Client: How does a nanobody grip a helical surface where greasy leucines and isoleucine lie among charged and polar side chains? The target is a carrier domain-containing protein from Candidatus Rokubacteria bacterium.

Target sequence: MGDEPTLEGVQAIITRIADRSPAGAGPDTPLTEDGFALDSLCLLRVILACEETFQVLFDPDTDFTDQTLKTVRTLFDLIESKRRG

Starting nanobody: EVQLLESGGGLVQPGGSLRLSCAASGRTSSVVAMGWFRQAPGKGREFVATIILKLGSTYYGDSVKGRFTISRDNSKNTAYLQMNSLRAEDTAVYYCAALGTEGTSATDIDDYAYWGQGTQVTVSS

Consultant: It has to cover the nonpolar patch while accommodating the polar groups around it. Initially, binder V32 in CDR1 and I52, K54 and L55 in CDR2 gather around target L44, while CDR3 reaches target L41 and R45. Numbering runs sequentially along each chain, without an antibody scheme. All structures and outcomes here are computed, and none is measured. Each mutant is compared with the reference, the best design so far.

Client: What does L55->G do? This CDR2 leucine rests against target S40, L43, L44 and F64.

Consultant: Predicted binding is weaker, and the mutant cannot be placed reliably on the target. Glycine has no side chain, so it probably leaves that largely hydrophobic patch uncovered.

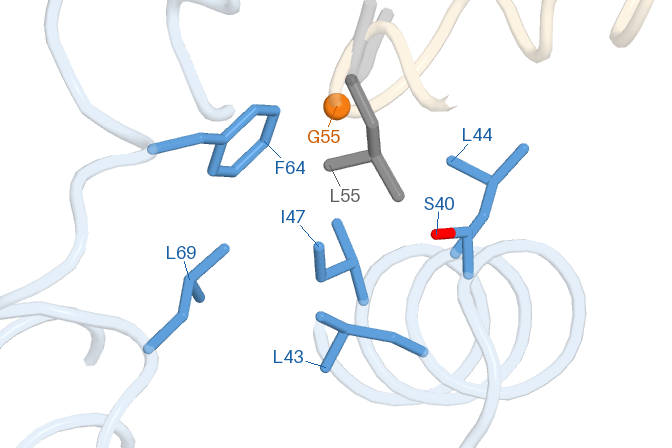
L55->G laid onto the reference pose near target L43, L44 and F64, with the old side chain gray, the new orange and target residues blue. These views use one predicted model apiece and draw its polar contacts as dashes; a bond that most other predictions lack is treated as absent in the text.

Client: And G103->A in CDR3, where glycine makes a backbone hydrogen bond to target R45?

Consultant: Predicted binding is stronger, so this becomes the reference. Alanine only grazes target L41 and R45, which explains little. It may help by restricting the loop's flexibility.

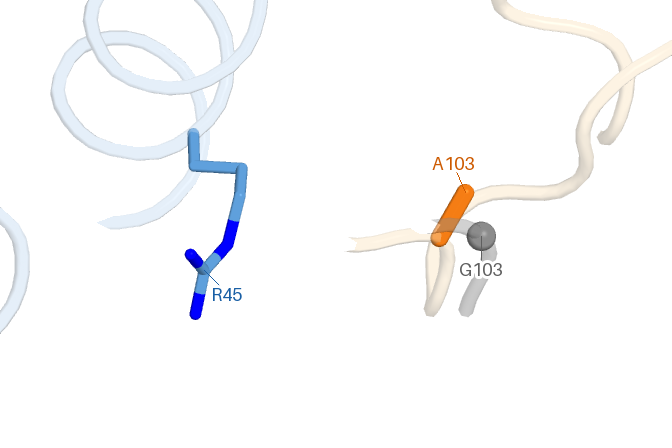
G103->A beside target R45.

Client: Also in CDR3, A106 just brushes target L41. What about A106->L?

Consultant: This gives stronger predicted binding and is kept. Leucine settles against L41, plausibly burying more nonpolar surface. CDR2 shifts too: binder I52 meets target S40, binder K54 forms a salt bridge with target E51, and binder S57 loses its hydrogen bond to S40.

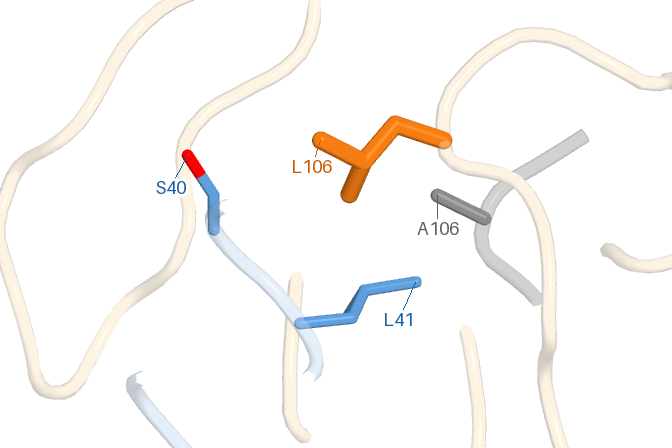
A106->L with target S40 and L41.

Client: Binder K54 now has that salt bridge and lies against target L44. How does K54->V fare?

Consultant: Predicted binding is far weaker. Valine touches target L44 and F64, and binder L55 gains target I47, but the salt bridge is gone. The position seems to need reach and a polar partner for E51.

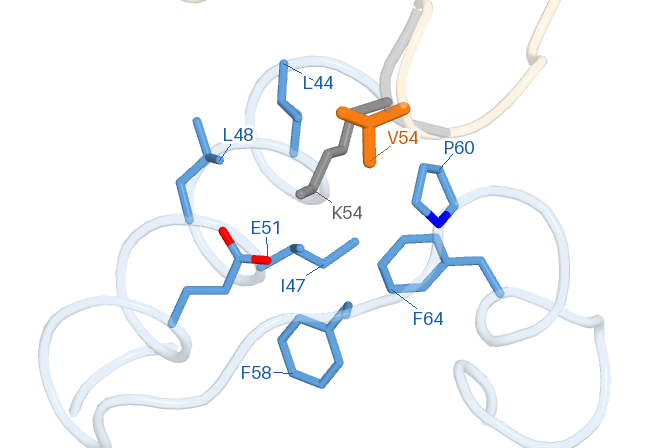
K54->V among target L44, E51 and F64.

Client: What of S105->F, at a CDR3 serine that skims target L41?

Consultant: It weakens predicted binding. The ring also only skims L41, so it adds bulk without a new fit, though the contacts show no clear cause for the loss.

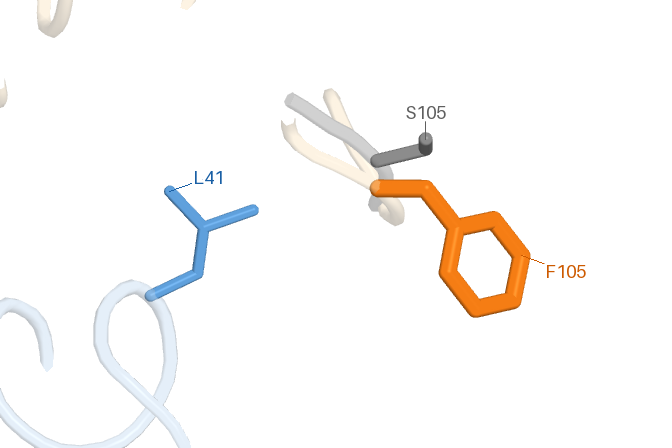
S105->F near target L41.

Client: Its neighbour T104 also has only marginal contact with target L41. Does T104->D matter?

Consultant: Predicted binding is about the same, so the reference stands. Aspartate lightly touches target L41 and R45 but forms no salt bridge with the arginine.

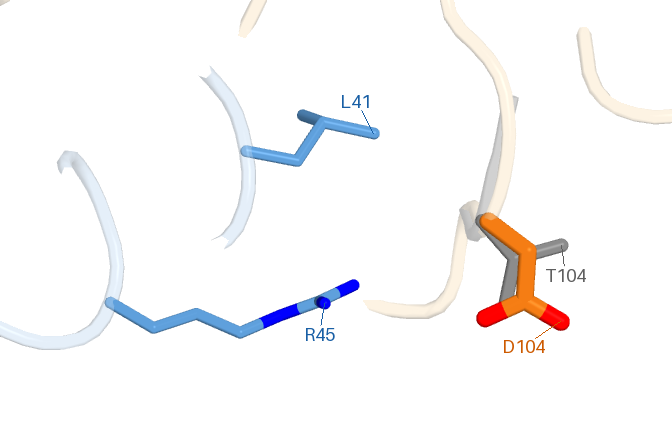
T104->D with target L41 and R45.

Client: In CDR2, S57 now merely grazes target S40. What happens with S57->H?

Consultant: There is little change in predicted binding, and serine stays. Histidine lies against S40 and hydrogen-bonds to it, but an exposed bond may gain little over one with water.

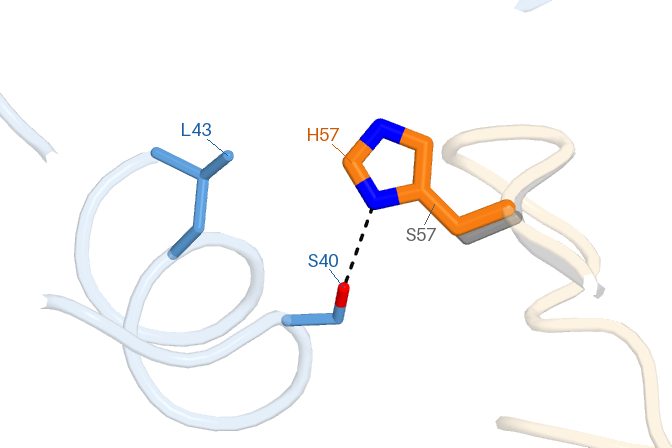
S57->H near target S40 and L43.

Client: And E102->M, where the CDR3 glutamate brushes target R45?

Consultant: Predicted binding stays level, and the mutation is not kept. Methionine has no persistent target contact, and the glutamate's charge apparently contributes little.

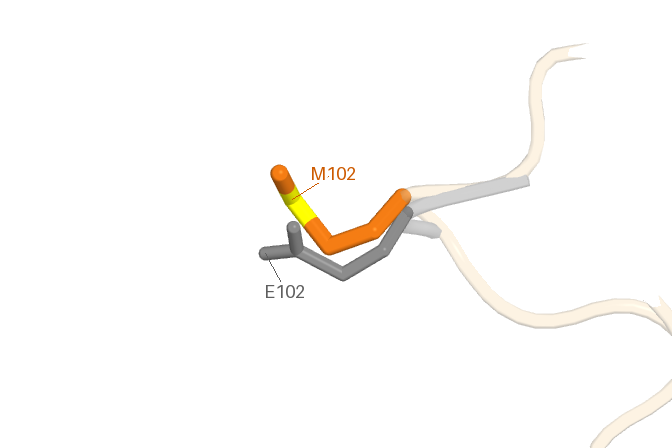
E102->M, with no target residue close enough to be drawn.

Client: How about L55->Y? The binder's leucine currently sits against target L43, L44 and F64.

Consultant: Predicted binding is much weaker, with no dependable pose. As glycine also loses ground, the patch may need a particular size and shape, which a rigid ring with a hydroxyl lacks.

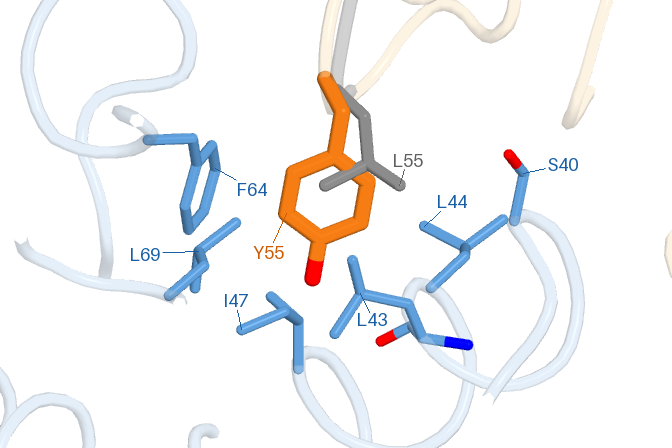
L55->Y laid onto the reference pose near target L43, L44 and F64.

Client: T101 in CDR3 makes faint contact with target R45. What does T101->Y bring?

Consultant: Essentially unchanged predicted binding, so the reference holds. The residue gains a backbone hydrogen bond to R45 and leans on target L48, yet these bring no net benefit.

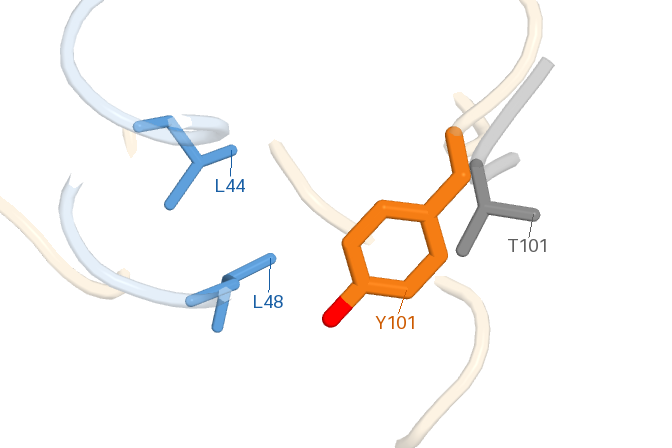
T101->Y with target L44 and L48.

Client: And T101->L, replacing that same threonine at the edge of R45?

Consultant: Here predicted binding is stronger, making this the reference. Leucine also makes the backbone bond to R45, but since tyrosine does too, that bond alone cannot explain the gain. The contacts leave the reason open.

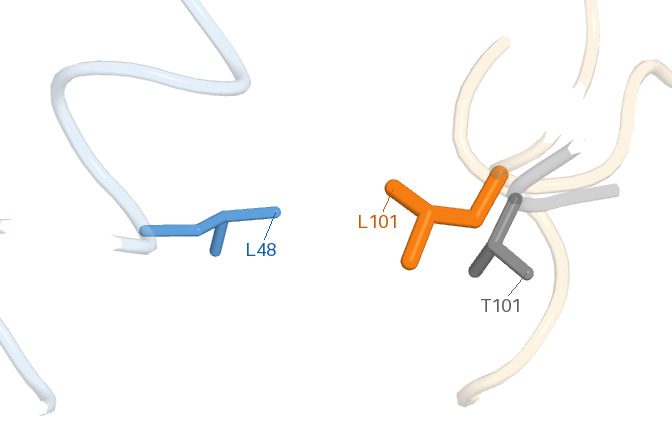
T101->L near target L48.

Client: What about L106->A, at the binder leucine lying against target L41?

Consultant: The reversal gives weaker predicted binding. Alanine scarcely reaches L41. Binder S57 regains its hydrogen bond to target S40, while binder I52 loses its contact and binder Y59 its hydrogen bond there. This supports the idea that leucine both covers L41 and influences how CDR2 sits.

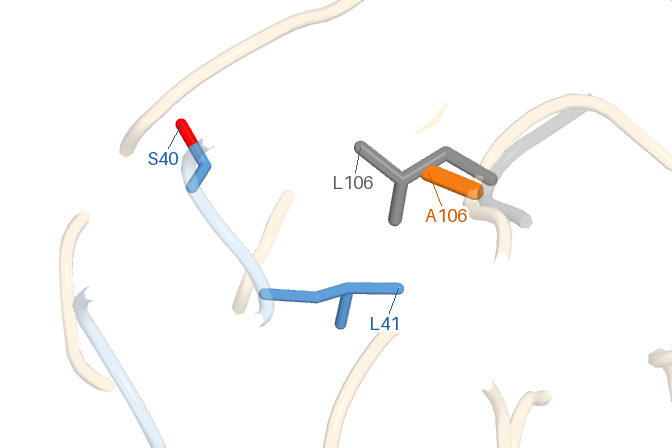
L106->A with target S40 and L41.

Client: How does K54->Y + S57->I + T104->D fare? Binder K54 touches target L44 and I47 and pairs with E51, while binder S57 and T104 graze target S40 and L41, respectively.

Consultant: Predicted binding is stronger, and all three mutations enter the reference. Y54 spreads across target L44, I47, L48, E51, P60 and F64, hydrogen-bonding to E51 and the backbone of F58. I57 brushes target S40 and L43, and D104 brushes L41. Tyrosine's contacts are suggestive, and T104->D alone is neutral in an earlier reference, but this mutant cannot apportion the credit.

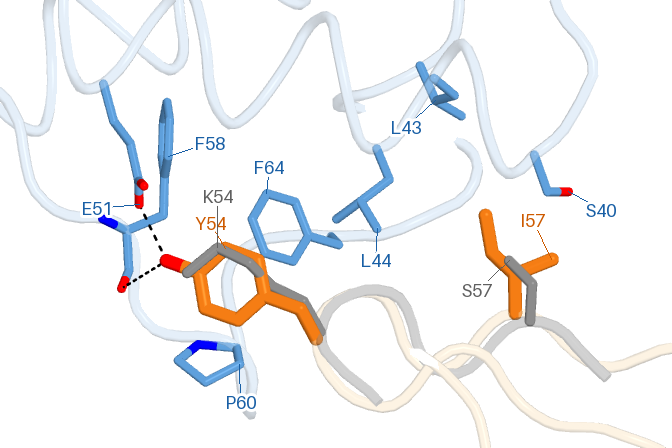
K54->Y and S57->I with target S40, L43, L44, E51, F58, P60 and F64.

Client: What does Y54->D do, given the tyrosine's broad footprint and its bonds to target E51 and F58?

Consultant: It makes predicted binding far weaker. Aspartate keeps only the contact with target P60. It is probably too short and polar to cover this surface, and its charge is ill suited to E51.

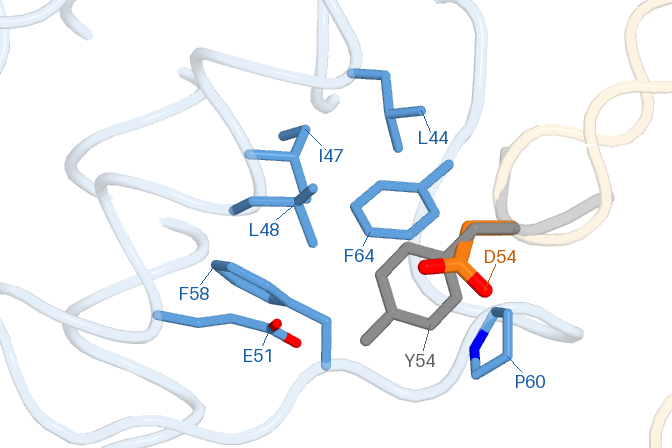
Y54->D among target L44, E51, F58 and P60.

Client: And L106->F, where the binder's leucine covers target L41?

Consultant: Predicted binding is much weaker. Phenylalanine still lies against L41, so the contacts don't explain it. With alanine also weaker than leucine, I infer that a medium, branched side chain fits best.

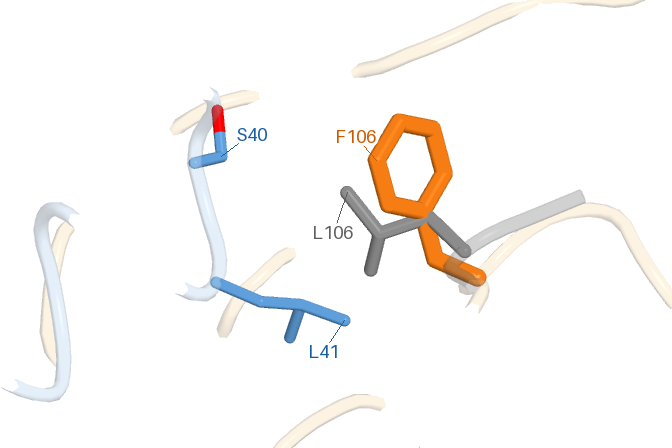
L106->F with target S40 and L41.

Client: Binder I57 only lightly touches target S40 and L43. What about I57->V?

Consultant: The prediction is weaker binding. Valine still grazes S40 but no longer reaches L43, so even that light nonpolar contact may count.

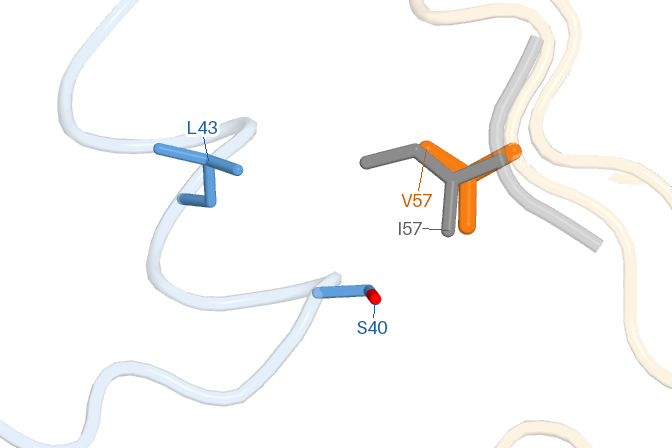
I57->V near target S40 and L43.

Client: How does L55->F compare, with the binder's leucine now against target L43, L44, I47 and F64?

Consultant: Predicted binding is far weaker. Phenylalanine touches the same residues, but binder Y54 loses its packing against target L48 and E51 and its bond to the F58 backbone. The ring seems to displace its neighbour, which suggests that tyrosine's trouble at 55 goes beyond the hydroxyl.

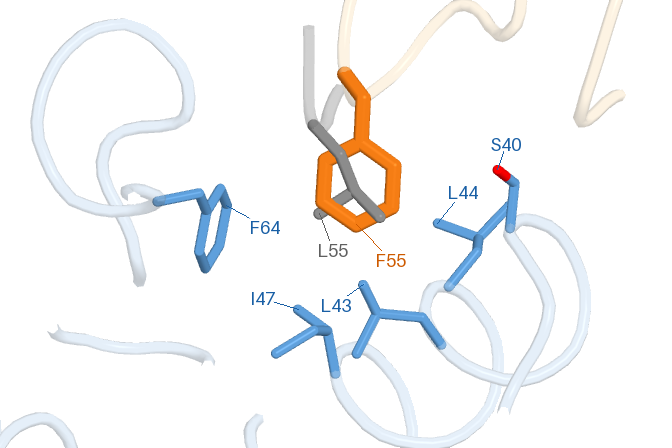
L55->F among target L43, L44, I47 and F64.

Client: And Y54->E, replacing the ring that spans target L44 to F64 and bonds to E51 and F58?

Consultant: Again, predicted binding is much weaker. Glutamate reaches target L44, P60 and F64, but loses both hydrogen bonds and brings a negative charge close to E51. Repulsion probably compounds the lost packing.

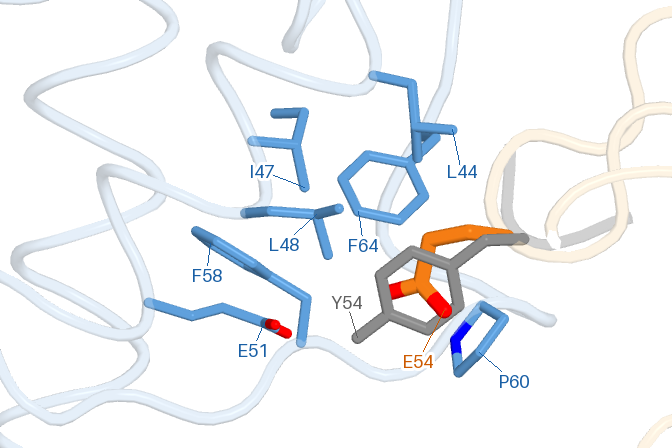
Y54->E among target L44, E51, P60 and F64.

Client: What about Y54->W, at that same broadly packed, hydrogen-bonded tyrosine?

Consultant: Far weaker predicted binding results. Tryptophan covers the same residues but bonds to neither E51 nor F58. Binder N74 gains a hydrogen bond to target D61 and binder L101 meets target L48, while framework R72 loses its bond to the target P60 backbone. Aromatic coverage seems insufficient without a well-placed polar tip.

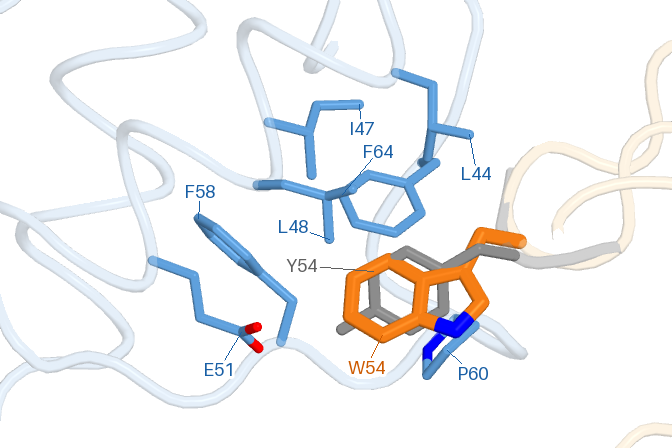
Y54->W among target L44, E51, F58, P60 and F64.

Client: Which design comes out best overall?

Consultant: The one carrying K54->Y + S57->I + T101->L + G103->A + T104->D + A106->L. Its predicted binding is far stronger than the starting nanobody's, though the modelled interface is only moderately certain.

Final sequence: EVQLLESGGGLVQPGGSLRLSCAASGRTSSVVAMGWFRQAPGKGREFVATIILYLGITYYGDSVKGRFTISRDNSKNTAYLQMNSLRAEDTAVYYCAALGLEADSLTDIDDYAYWGQGTQVTVSS

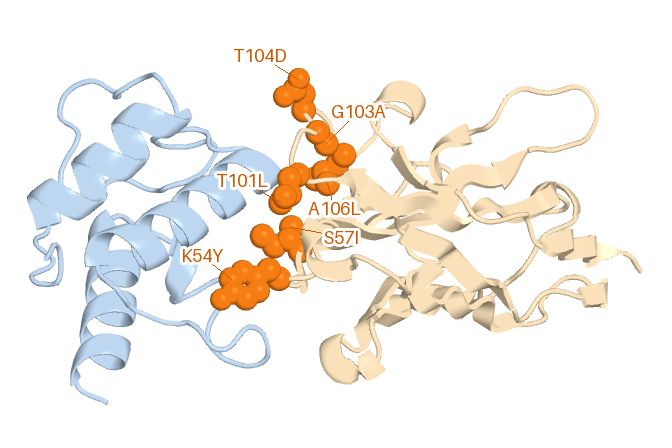
The final complex, with the target pale blue, the binder pale orange and side chains that differ from the start as orange spheres.

Client: So what does this target want from a binder?

Consultant: The predictions favor closely fitted nonpolar side chains with a few well-placed hydrogen bonds. Binder Y54 covers the surface around target L44, I47, L48, P60 and F64 while bonding to E51 and the F58 backbone. Binder L55 fills the patch at target L43, L44, I47 and F64, and binder L106 covers target L41.

Around these, the predictions favor leucine at binder 101, isoleucine over valine at 57, and alanine at 103, whose backbone bonds to target R45 in the final model. Binder V32 against target L44, I52 and Y59 at S40, and R72 at the P60 backbone complete the interface, though no mutant tests them. Binder 102 and 104 tolerate the mutations tried.

The predictions argue against acids, valine or tryptophan at binder 54, glycine or aromatic rings at 55, phenylalanine at 105, and alanine or phenylalanine at 106. At this site, shape and the placement of polar groups appear to matter more than added bulk.